# Designing a minibinder against a bacterial NAD(P)-dependent oxidoreductase

The surface covered by the binder, on a bacterial NAD(P)-dependent oxidoreductase, consisted of several strands and a neighboring helix, with exposed aromatic and aliphatic side chains bordered by polar ones. All structures and binding outcomes described here were computed, and none was measured.

Target sequence: MSKKIGFVGLGTMGFPMAVNLKKAGFEVIGYDAFKGAYTKAEAAGIRMVATLKEVAELADEAIISMVRDHAQNVGLIFGEGGLLTDHPKGKTIIVMSTLDPETMNELGKKVEEESDLRLISAAVSGGASGAQAGTLSIMTSGPEEIVKSCRPYFDAMGSNIFFYGEQPGNSQVAKLVSFRPET

Starting binder, 68 residues: DNYDNVEVDQEKITDSMLLALLDVYKAERKQLSKLDDSPDNIDKKKYVFGLYKAVRKVLIERGLIKAN

Folding the sequences together gives this model.
Amino acid sequence: MSKKIGFVGLGTMGFPMAVNLKKAGFEVIGYDAFKGAYTKAEAAGIRMVATLKEVAELADEAIISMVRDHAQNVGLIFGEGGLLTDHPKGKTIIVMSTLDPETMNELGKKVEEESDLRLISAAVSGGASGAQAGTLSIMTSGPEEIVKSCRPYFDAMGSNIFFYGEQPGNSQVAKLVSFRPET
Amino acid sequence: DNYDNVEVDQEKITDSMLLALLDVYKAERKQLSKLDDSPDNIDKKKYVFGLYKAVRKVLIERGLIKAN
């Protein structure tokens, strides 16, 4: 049986990332607030579901969030109908969005205090072309054993995976040192 | 690729952040030095060295470490 991974946010970056997880042999359980994304995602073999509650139920270990900002992350986790609706346990939220380092630390603390889930940060660099090619740089931080357990997901989406320590904001600090586009 | 195109967000990055990143990249370079010189491994070494050099350069400019 293929391992099921949740994936919330199938936009310009999220969709090709999810496709690469599918190509690596995972069953991707997808959700997007924009229902116009569903036809394309389903055609690519992503199992799209109608609710975040279903993502949390069906994911075996981990749920990736690739949404734009902090407000969207708070909403999908803690909001009405969000990931916490049926009190899921023992799963990890992998936030791959770029946030300020202290904002990411606050989000991690809130998840730890208000749920039975864990949060890690895995910010990416490489743009849409890196996402499509599966060659993203992935800057990870969070409890080390949890980050290690997520390595197969990172290997499917990226080629340079780094660990920056226990604080979720550390991966966001790493984003402050980045490669320029070629000039 | 020689990875000379690294930028550092000088407005947001603090001295303590730079020192922590330097330690991470030093450790990563040490681990990579144990690998053989396949084309992929050479590319990873160059990639991490680019990040290391950029962080080190800013630390030198700020007077936190010596150029040699």
């Amino acid at each position: 049986m293929s391992k099921k991974i949740g994936f919330v946010g199938l936009g310009t970056m999220g969709f090709p990332m999810a496709v690469n997880l599918k190509k690596a042999g995972f069953e991707v359980i997808g959700y997007d607030a924009f229902k116009g994304a569903y036809t394309k995602a389903e055609a690519a073999g992503i199992r799209m579901v109608a609710t975040l509650k279903e993502v949390a139920e069906l994911a075996d270990e981990a749920i990736i969030s690739m949404v734009r900002d902090h407000a969207q992350n708070v909403g999908l986790i803690f909001g009405e109908g969000g990931l916490l609706t049926d009190h899921p346990k023992g799963k990890t939220i992998i936030v791959m969005s770029t946030l300020d380092p202290e904002t990411m630390n606050e989000l991690g603390k809130k998840v730890e205090e208000e749920s039975d889930l864990r949060l890690i940060s895995a910010a990416v660099s490489g743009g849409a072309s890196g996402a499509q090619a599966g060659t993203l740089s992935i800057m990870t931080s969070g409890p080390e054993e949890i980050v290690k357990s997520c390595r197969p997901y990172f290997d499917a989406m990226g080629s340079n995976i780094f660990f920056y320590g226990e604080q979720p904001g550390n991966s966001q600090v790493a984003k402050l040192v980045s490669f320029r586009p070629e000039t | 690729d020689n990875y000379d195109n690294v930028e550092v967000d000088q407005e947001k990055i603090t001295d303590s952040m730079l020192l922590a990143l330097l330690d991470v990249y030093k450790a990563e370079r040490k681990q990579l030095s144990k690998l053989d010189d396949s084309p992929d491994n050479i590319d990873k070494k160059k990639y991490v060295f680019g990040l290391y050099k950029a962080v080190r350069k800013v630390l030198i400019e700020r007077g936190l470490i010596k150029a040699n």

The binder's short strand paired with the target backbone around L176, S178 and R180. Its first helix lay across target V173, A174 and Y164, and its second faced target F162, V177 and F179. Each design below changed the best binder up to that point, called the template. Changes always refer to binder residues.

## E7->D and L51->P

Modeling suggested that, upon E7->D and L51->P, the binder lost affinity for the target. In the strand, D7 kept the backbone hydrogen bond to target S178 and the salt bridge to target R180. In the second helix, L51 had rested against target F162 and F179, whereas P51 reached only F179. Proline lacks the amide hydrogen that a helix needs, making it the likelier culprit, although the pairing prevented a firm assignment. Neither change was kept.

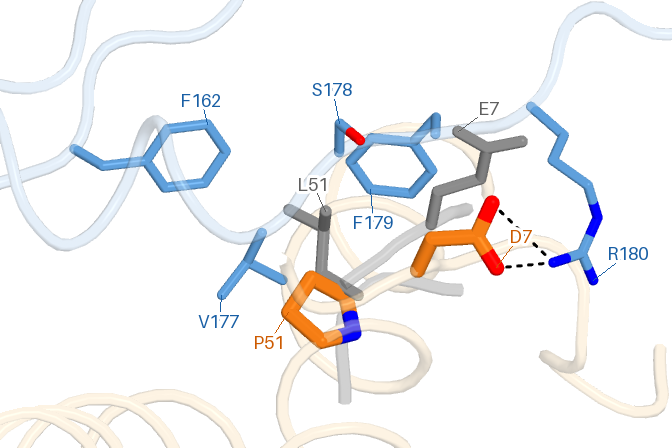
E7->D and L51->P near target F162, S178, F179 and R180, with old side chains gray, new ones orange and target residues blue. Here and below, any dashes link polar atoms that lie close in one sampled model; the text follows the consensus of the predictions, so the two can differ.

## A20->F

The A20->F variant was predicted to bind far more avidly than the template. A20, in the first helix, had made no lasting contact with the target. The phenylalanine ring reached target Y164 and N170, and binder M17 also settled against target P101. The large ring probably covered surface that a methyl group had left exposed. This design became the template.

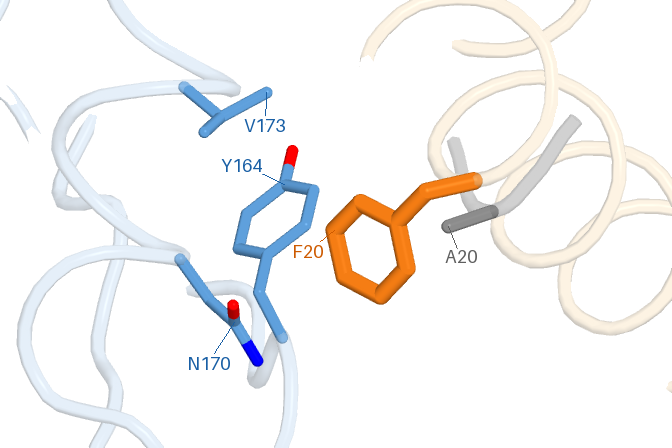
A20->F beside target Y164, N170 and V173.

## Y25->H and E28->Q

As for Y25->H and E28->Q, both in the first helix, the binder ended up with better predicted binding. H25 stayed against target Y164 but gave up the tyrosine's hydrogen bond. Q28 lay against target F162, which E28 had only grazed in the template; a neutral amide may suit an aromatic face better than a carboxylate does. Binder L32 also met F162, and binder K44 formed a hydrogen bond to the backbone of target S159. The credit belonged to the pair, and both changes joined F20 in the new template.

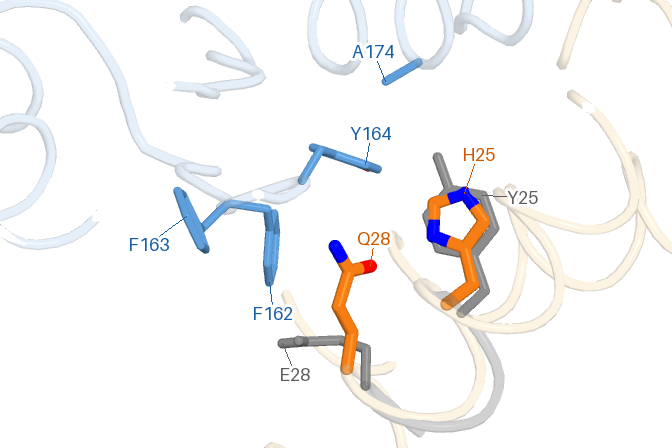
Y25->H and E28->Q near target F162, F163 and Y164.

## E7->M

Consider E7->M, which left predicted binding about where it was. Methionine gave up the salt bridge to target R180 but still lay along that arginine and kept the backbone bond to target S178. Elsewhere, binder Y3 gained a hydrogen bond to target N160, while binder K44 lost its bond to S159. The charge at this strand position seemed dispensable, and the template stayed as it was.

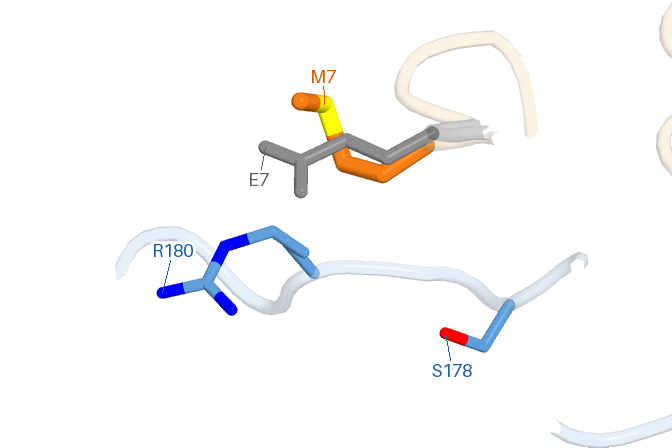
E7->M beside target S178 and R180.

## Y3->L and V55->L

Together, Y3->L and V55->L were expected to weaken the complex greatly. Y3, in the N-terminal loop, had leaned on target F179, but leucine found no stable partner. L55, in the second helix, touched target V177 just as valine had, while binder L32 lost target F162. Either the missing aromatic contact or crowding by the larger residue at 55 could have been responsible. Both changes were dropped.

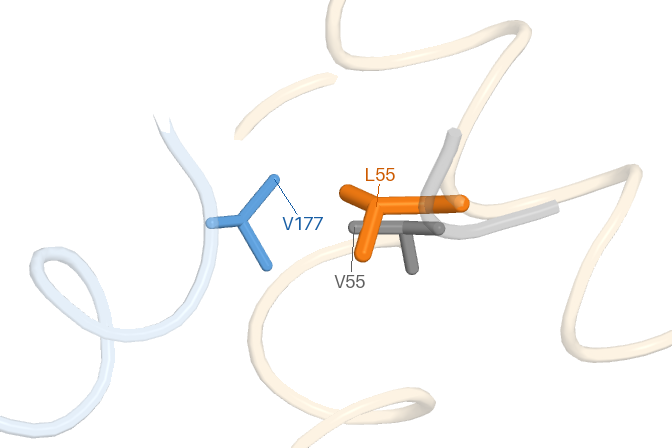
V55->L beside target V177.

## K44->L

By prediction, the K44->L variant bound less tightly than the template. Leucine, in the second helix, traded the lysine's hydrogen bond to the target S159 backbone for contact with target N160 and F162, and binder L32 came away from F162. A polar tip may suit this edge better, although the same bond had vanished without penalty in the E7->M design, so its loss was an incomplete explanation. K44 was retained.

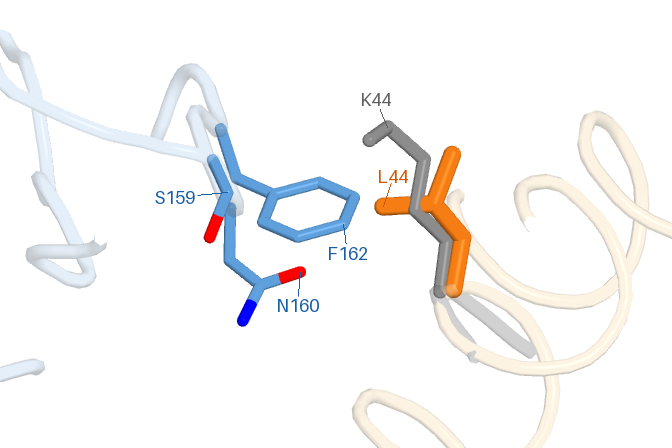
K44->L near target S159, N160 and F162.

## V24->F and Y47->F

Modeling suggested that V24->F with Y47->F lowered affinity. In the first helix, F24 added target F163 to the valine's contact with Y164. In the second, F47 still sat against target S137, N160, F162 and F179 but had no hydroxyl to hydrogen-bond with S137. Binder H25 gained a bond to Y164, and binder L32 lost F162. The missing hydroxyl and the extra bulk at 24 were both plausible causes, and neither change was adopted.

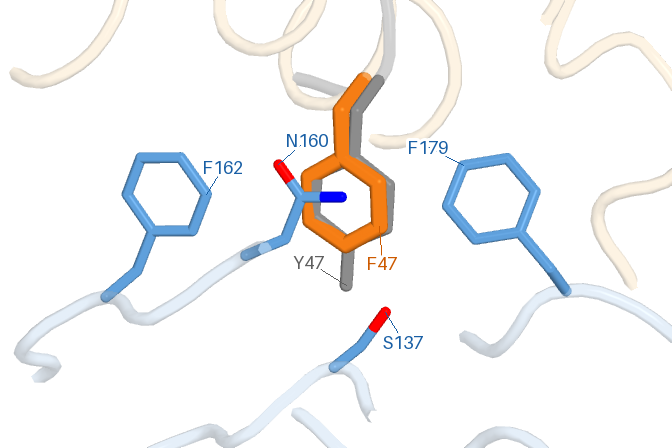
Y47->F among target S137, N160, F162 and F179.

## H25->I and L32->F

The variant with H25->I and L32->F was predicted to bind less avidly than the template. Within the first helix, I25 lost the histidine's contact with target Y164, while F32 preserved the leucine's contact with target F162. Binder M17, K44 and L51 also lost their contacts with target P101, S159 and V177, respectively. Such scattered losses hinted at a subtly altered fit, which could not be traced to one change. The template was kept.

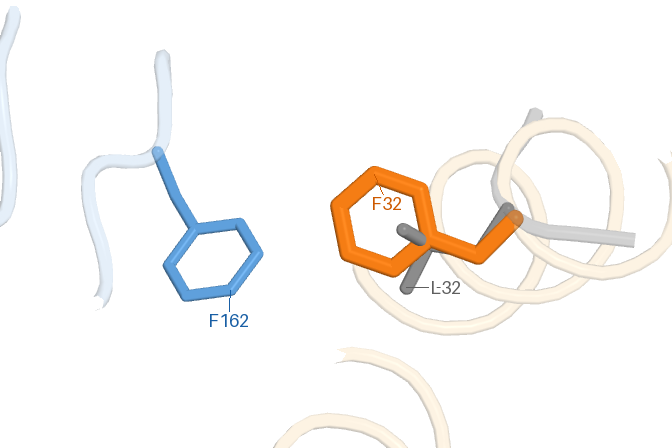
L32->F beside target F162.

## V24->A

As for V24->A, the modeled binder ended up binding about as well as before. Alanine still touched target Y164, and binder F20 and Q28 gained contact with that ring. These neighbors in the first helix may have compensated for the smaller side chain. With no clear gain, V24 stayed.

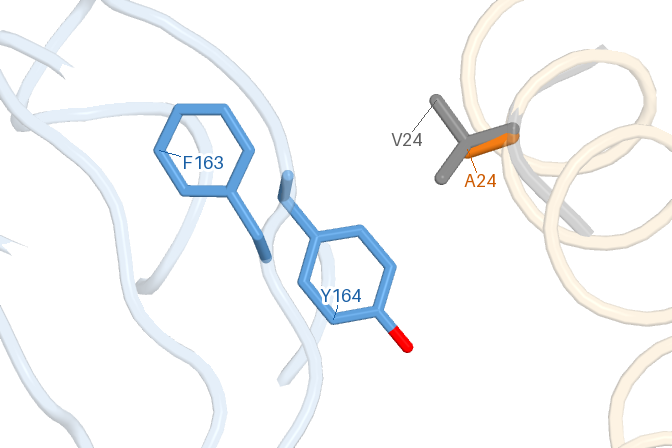
V24->A near target F163 and Y164.

## H25->S and K44->R

Consider H25->S with K44->R, a pair that worsened predicted binding. Serine no longer reached target Y164. R44 kept the bond to the target S159 backbone and added contact with N160 and F162, but brought its positive charge close to target R151. Binder Q28 and L32 both left F162, and new hydrogen bonds from binder Q28 and D43 apparently did not compensate. Lost ring contacts or charge repulsion could have explained the result, and both changes were discarded.

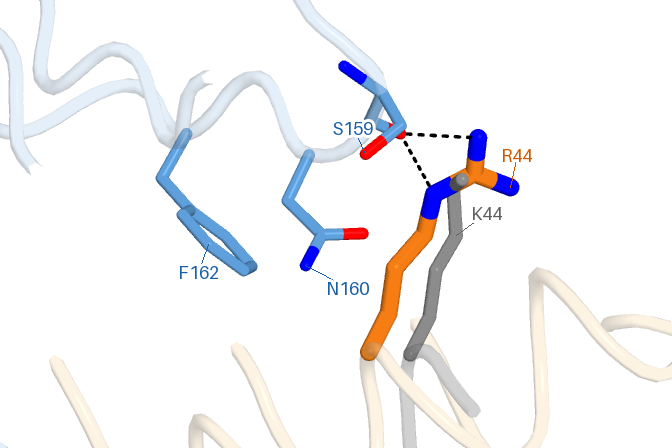
K44->R near target S159, N160 and F162.

## L21->I and L51->D

The combination of L21->I and L51->D was expected to weaken the complex severely. L21, in the first helix, had nestled among target Y164, V173, A174 and V177, while L51 had covered target V177 and F179. The variant could not be placed reliably on the target, so its contacts were unknown. Burying an aspartate against nonpolar residues is generally costly, and isoleucine's branching may also have fitted poorly. Both leucines remained.

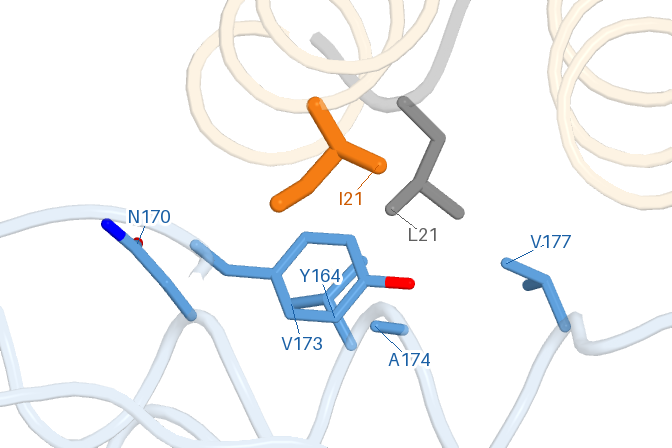
L21->I among target Y164, V173, A174 and V177.

## L32->Q

The L32->Q variant was expected to bind less tightly than the template. Leucine had rested on target F162, whereas glutamine only brushed it, and binder K44 lost its bond to target S159. Since this was a single change, it supported the inference that this part of the first helix benefits from a nonpolar side chain against the ring. L32 was kept.

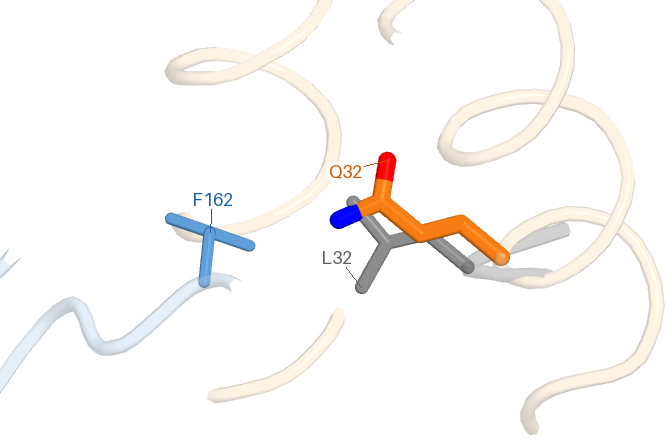
L32->Q beside target F162.

## K44->R and V48->D

Modeling suggested that, with K44->R and V48->D in the second helix, the binder lost affinity. R44 preserved the hydrogen bond to the target S159 backbone, but D48 made little of the valine's contact with target F162. Binder L32 also lost F162, and binder M17 lost target P101. A carboxylate beside an aromatic face was a plausible cause, although arginine was never tested alone. Neither change was carried forward.

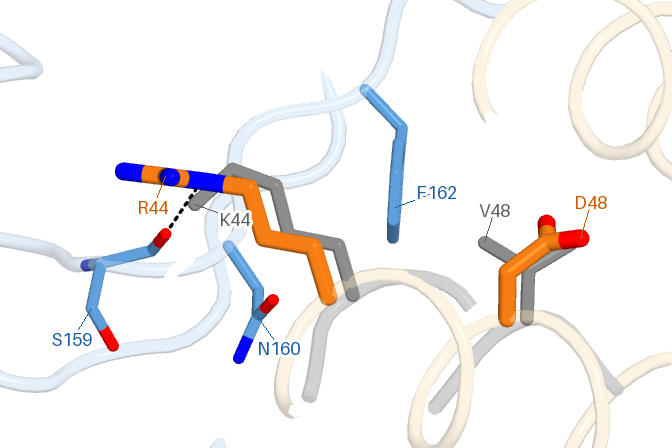
K44->R and V48->D near target S159, N160 and F162.

## N2->D and K45->R

The variant with N2->D and K45->R was predicted to bind about as well as the template. N2, in the N-terminal loop, had only skimmed target F179, and D2 had no lasting contact. Position 45, in the second helix, engaged the target with neither lysine nor arginine. Both sites seemed peripheral, and the template was unchanged.

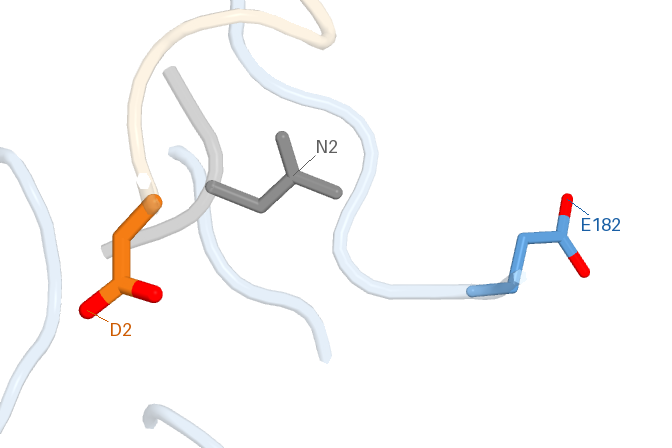
N2->D near target E182.

## D9->N and L21->R

As for D9->N and L21->R, the binder ended up with much worse predicted binding. D9, just past the strand, had touched target L176 and hydrogen-bonded to it backbone to backbone. No trustworthy bound structure emerged for the variant. Asparagine could in principle make the same backbone bond, so suspicion fell mainly on the long, charged arginine in the nonpolar site around target V173, A174 and V177. Both changes were rejected.

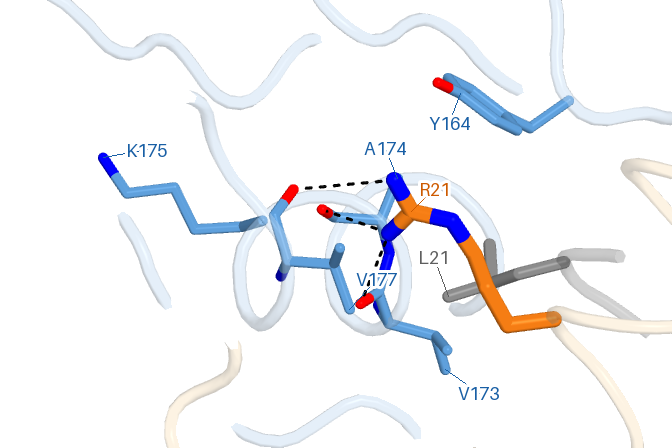
L21->R among target Y164, V173, A174 and V177.

## V8->Y and L21->P

Consider V8->Y with L21->P, which sharply worsened predicted binding. In the strand, Y8 left the valine's partner, target V177, to touch L176 and hydrogen-bond to its backbone. Of the leucine's partners, P21 retained only target A174. The whole binder shifted, losing the backbone bond from its E7 to target S178 and the contacts of its Y3 and V6 with target F179. Proline may have distorted the first helix, and tyrosine may have been too bulky for the strand's position. The template stood.

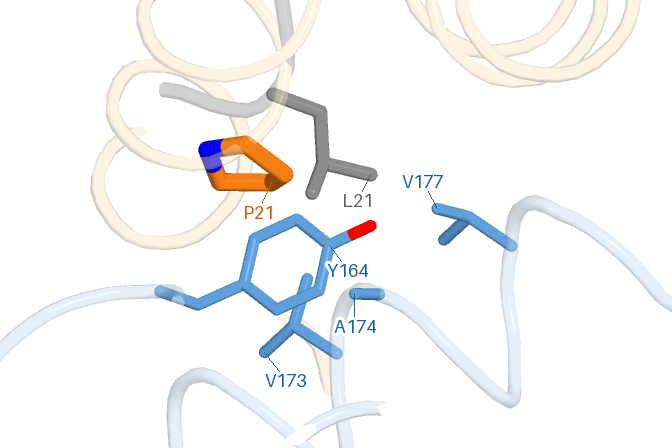
L21->P near target Y164, V173, A174 and V177.

## E7->F

The change E7->F was expected to leave the complex about as strong as before. Like methionine, phenylalanine gave up the salt bridge while keeping the backbone bond to target S178 and lying along target R180. Binder Y3 again gained a hydrogen bond to target N160. Backbone pairing seemed to matter more here than side-chain identity, and E7 stayed.

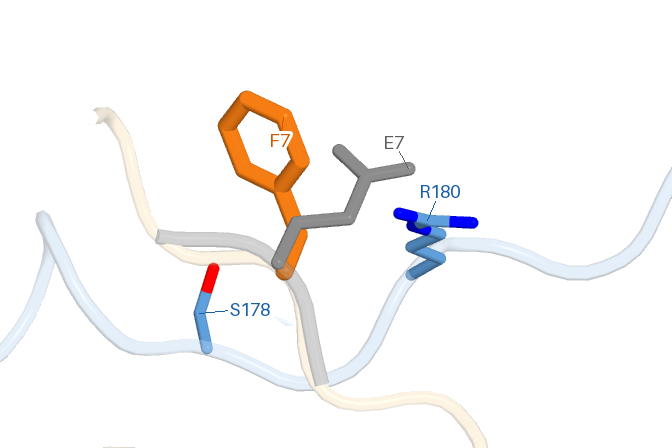
E7->F beside target S178 and R180.

## The best design and what this target wants

The best design carried A20->F, Y25->H and E28->Q. It was predicted to bind far better than the starting binder, with a confidently modeled interface.

Final binder: DNYDNVEVDQEKITDSMLLFLLDVHKAQRKQLSKLDDSPDNIDKKKYVFGLYKAVRKVLIERGLIKAN

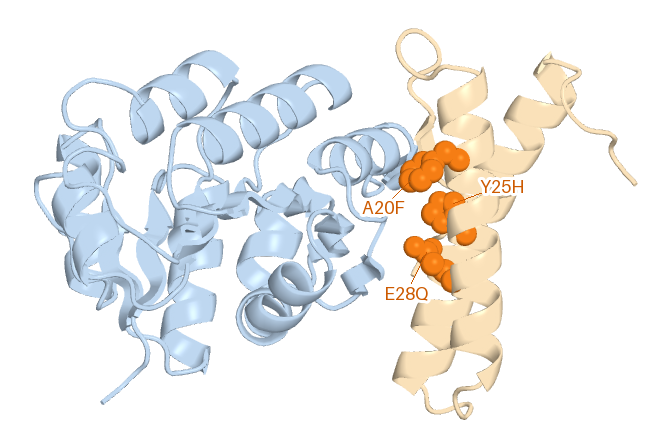
The whole final complex, with the target pale blue, the binder pale orange and the side chains that differ from the start as orange spheres.

The predictions favored a paired strand supported by broad nonpolar contact. Binder positions 5, 7 and 9 bonded through their backbones to target R180, S178 and L176, and position 7 tolerated large uncharged side chains. In the first helix, phenylalanine at 20, finally resting on target N170 and V173, gave the clearest gain. Leucine at 21 filled the adjoining site, and every design replacing it fared far worse, though each carried a second change.

Around target Y164, the models favored a ring at binder position 25, with histidine there paired with glutamine at 28, and accepted valine or alanine at 24. Target F162, V177 and F179 were best served by nonpolar binder residues: L32, V48, L51 and V55, along with the ring of Y3. At the polar edge, the predictions favored keeping binder K44 for target S159 and Y47 for target S137.

The modeled losses argued against prolines within the helices, charges facing the nonpolar patch, glutamine at 32 and leucine at 44. Only the last two were tested as single changes, so the other warnings remained inferences from pairs.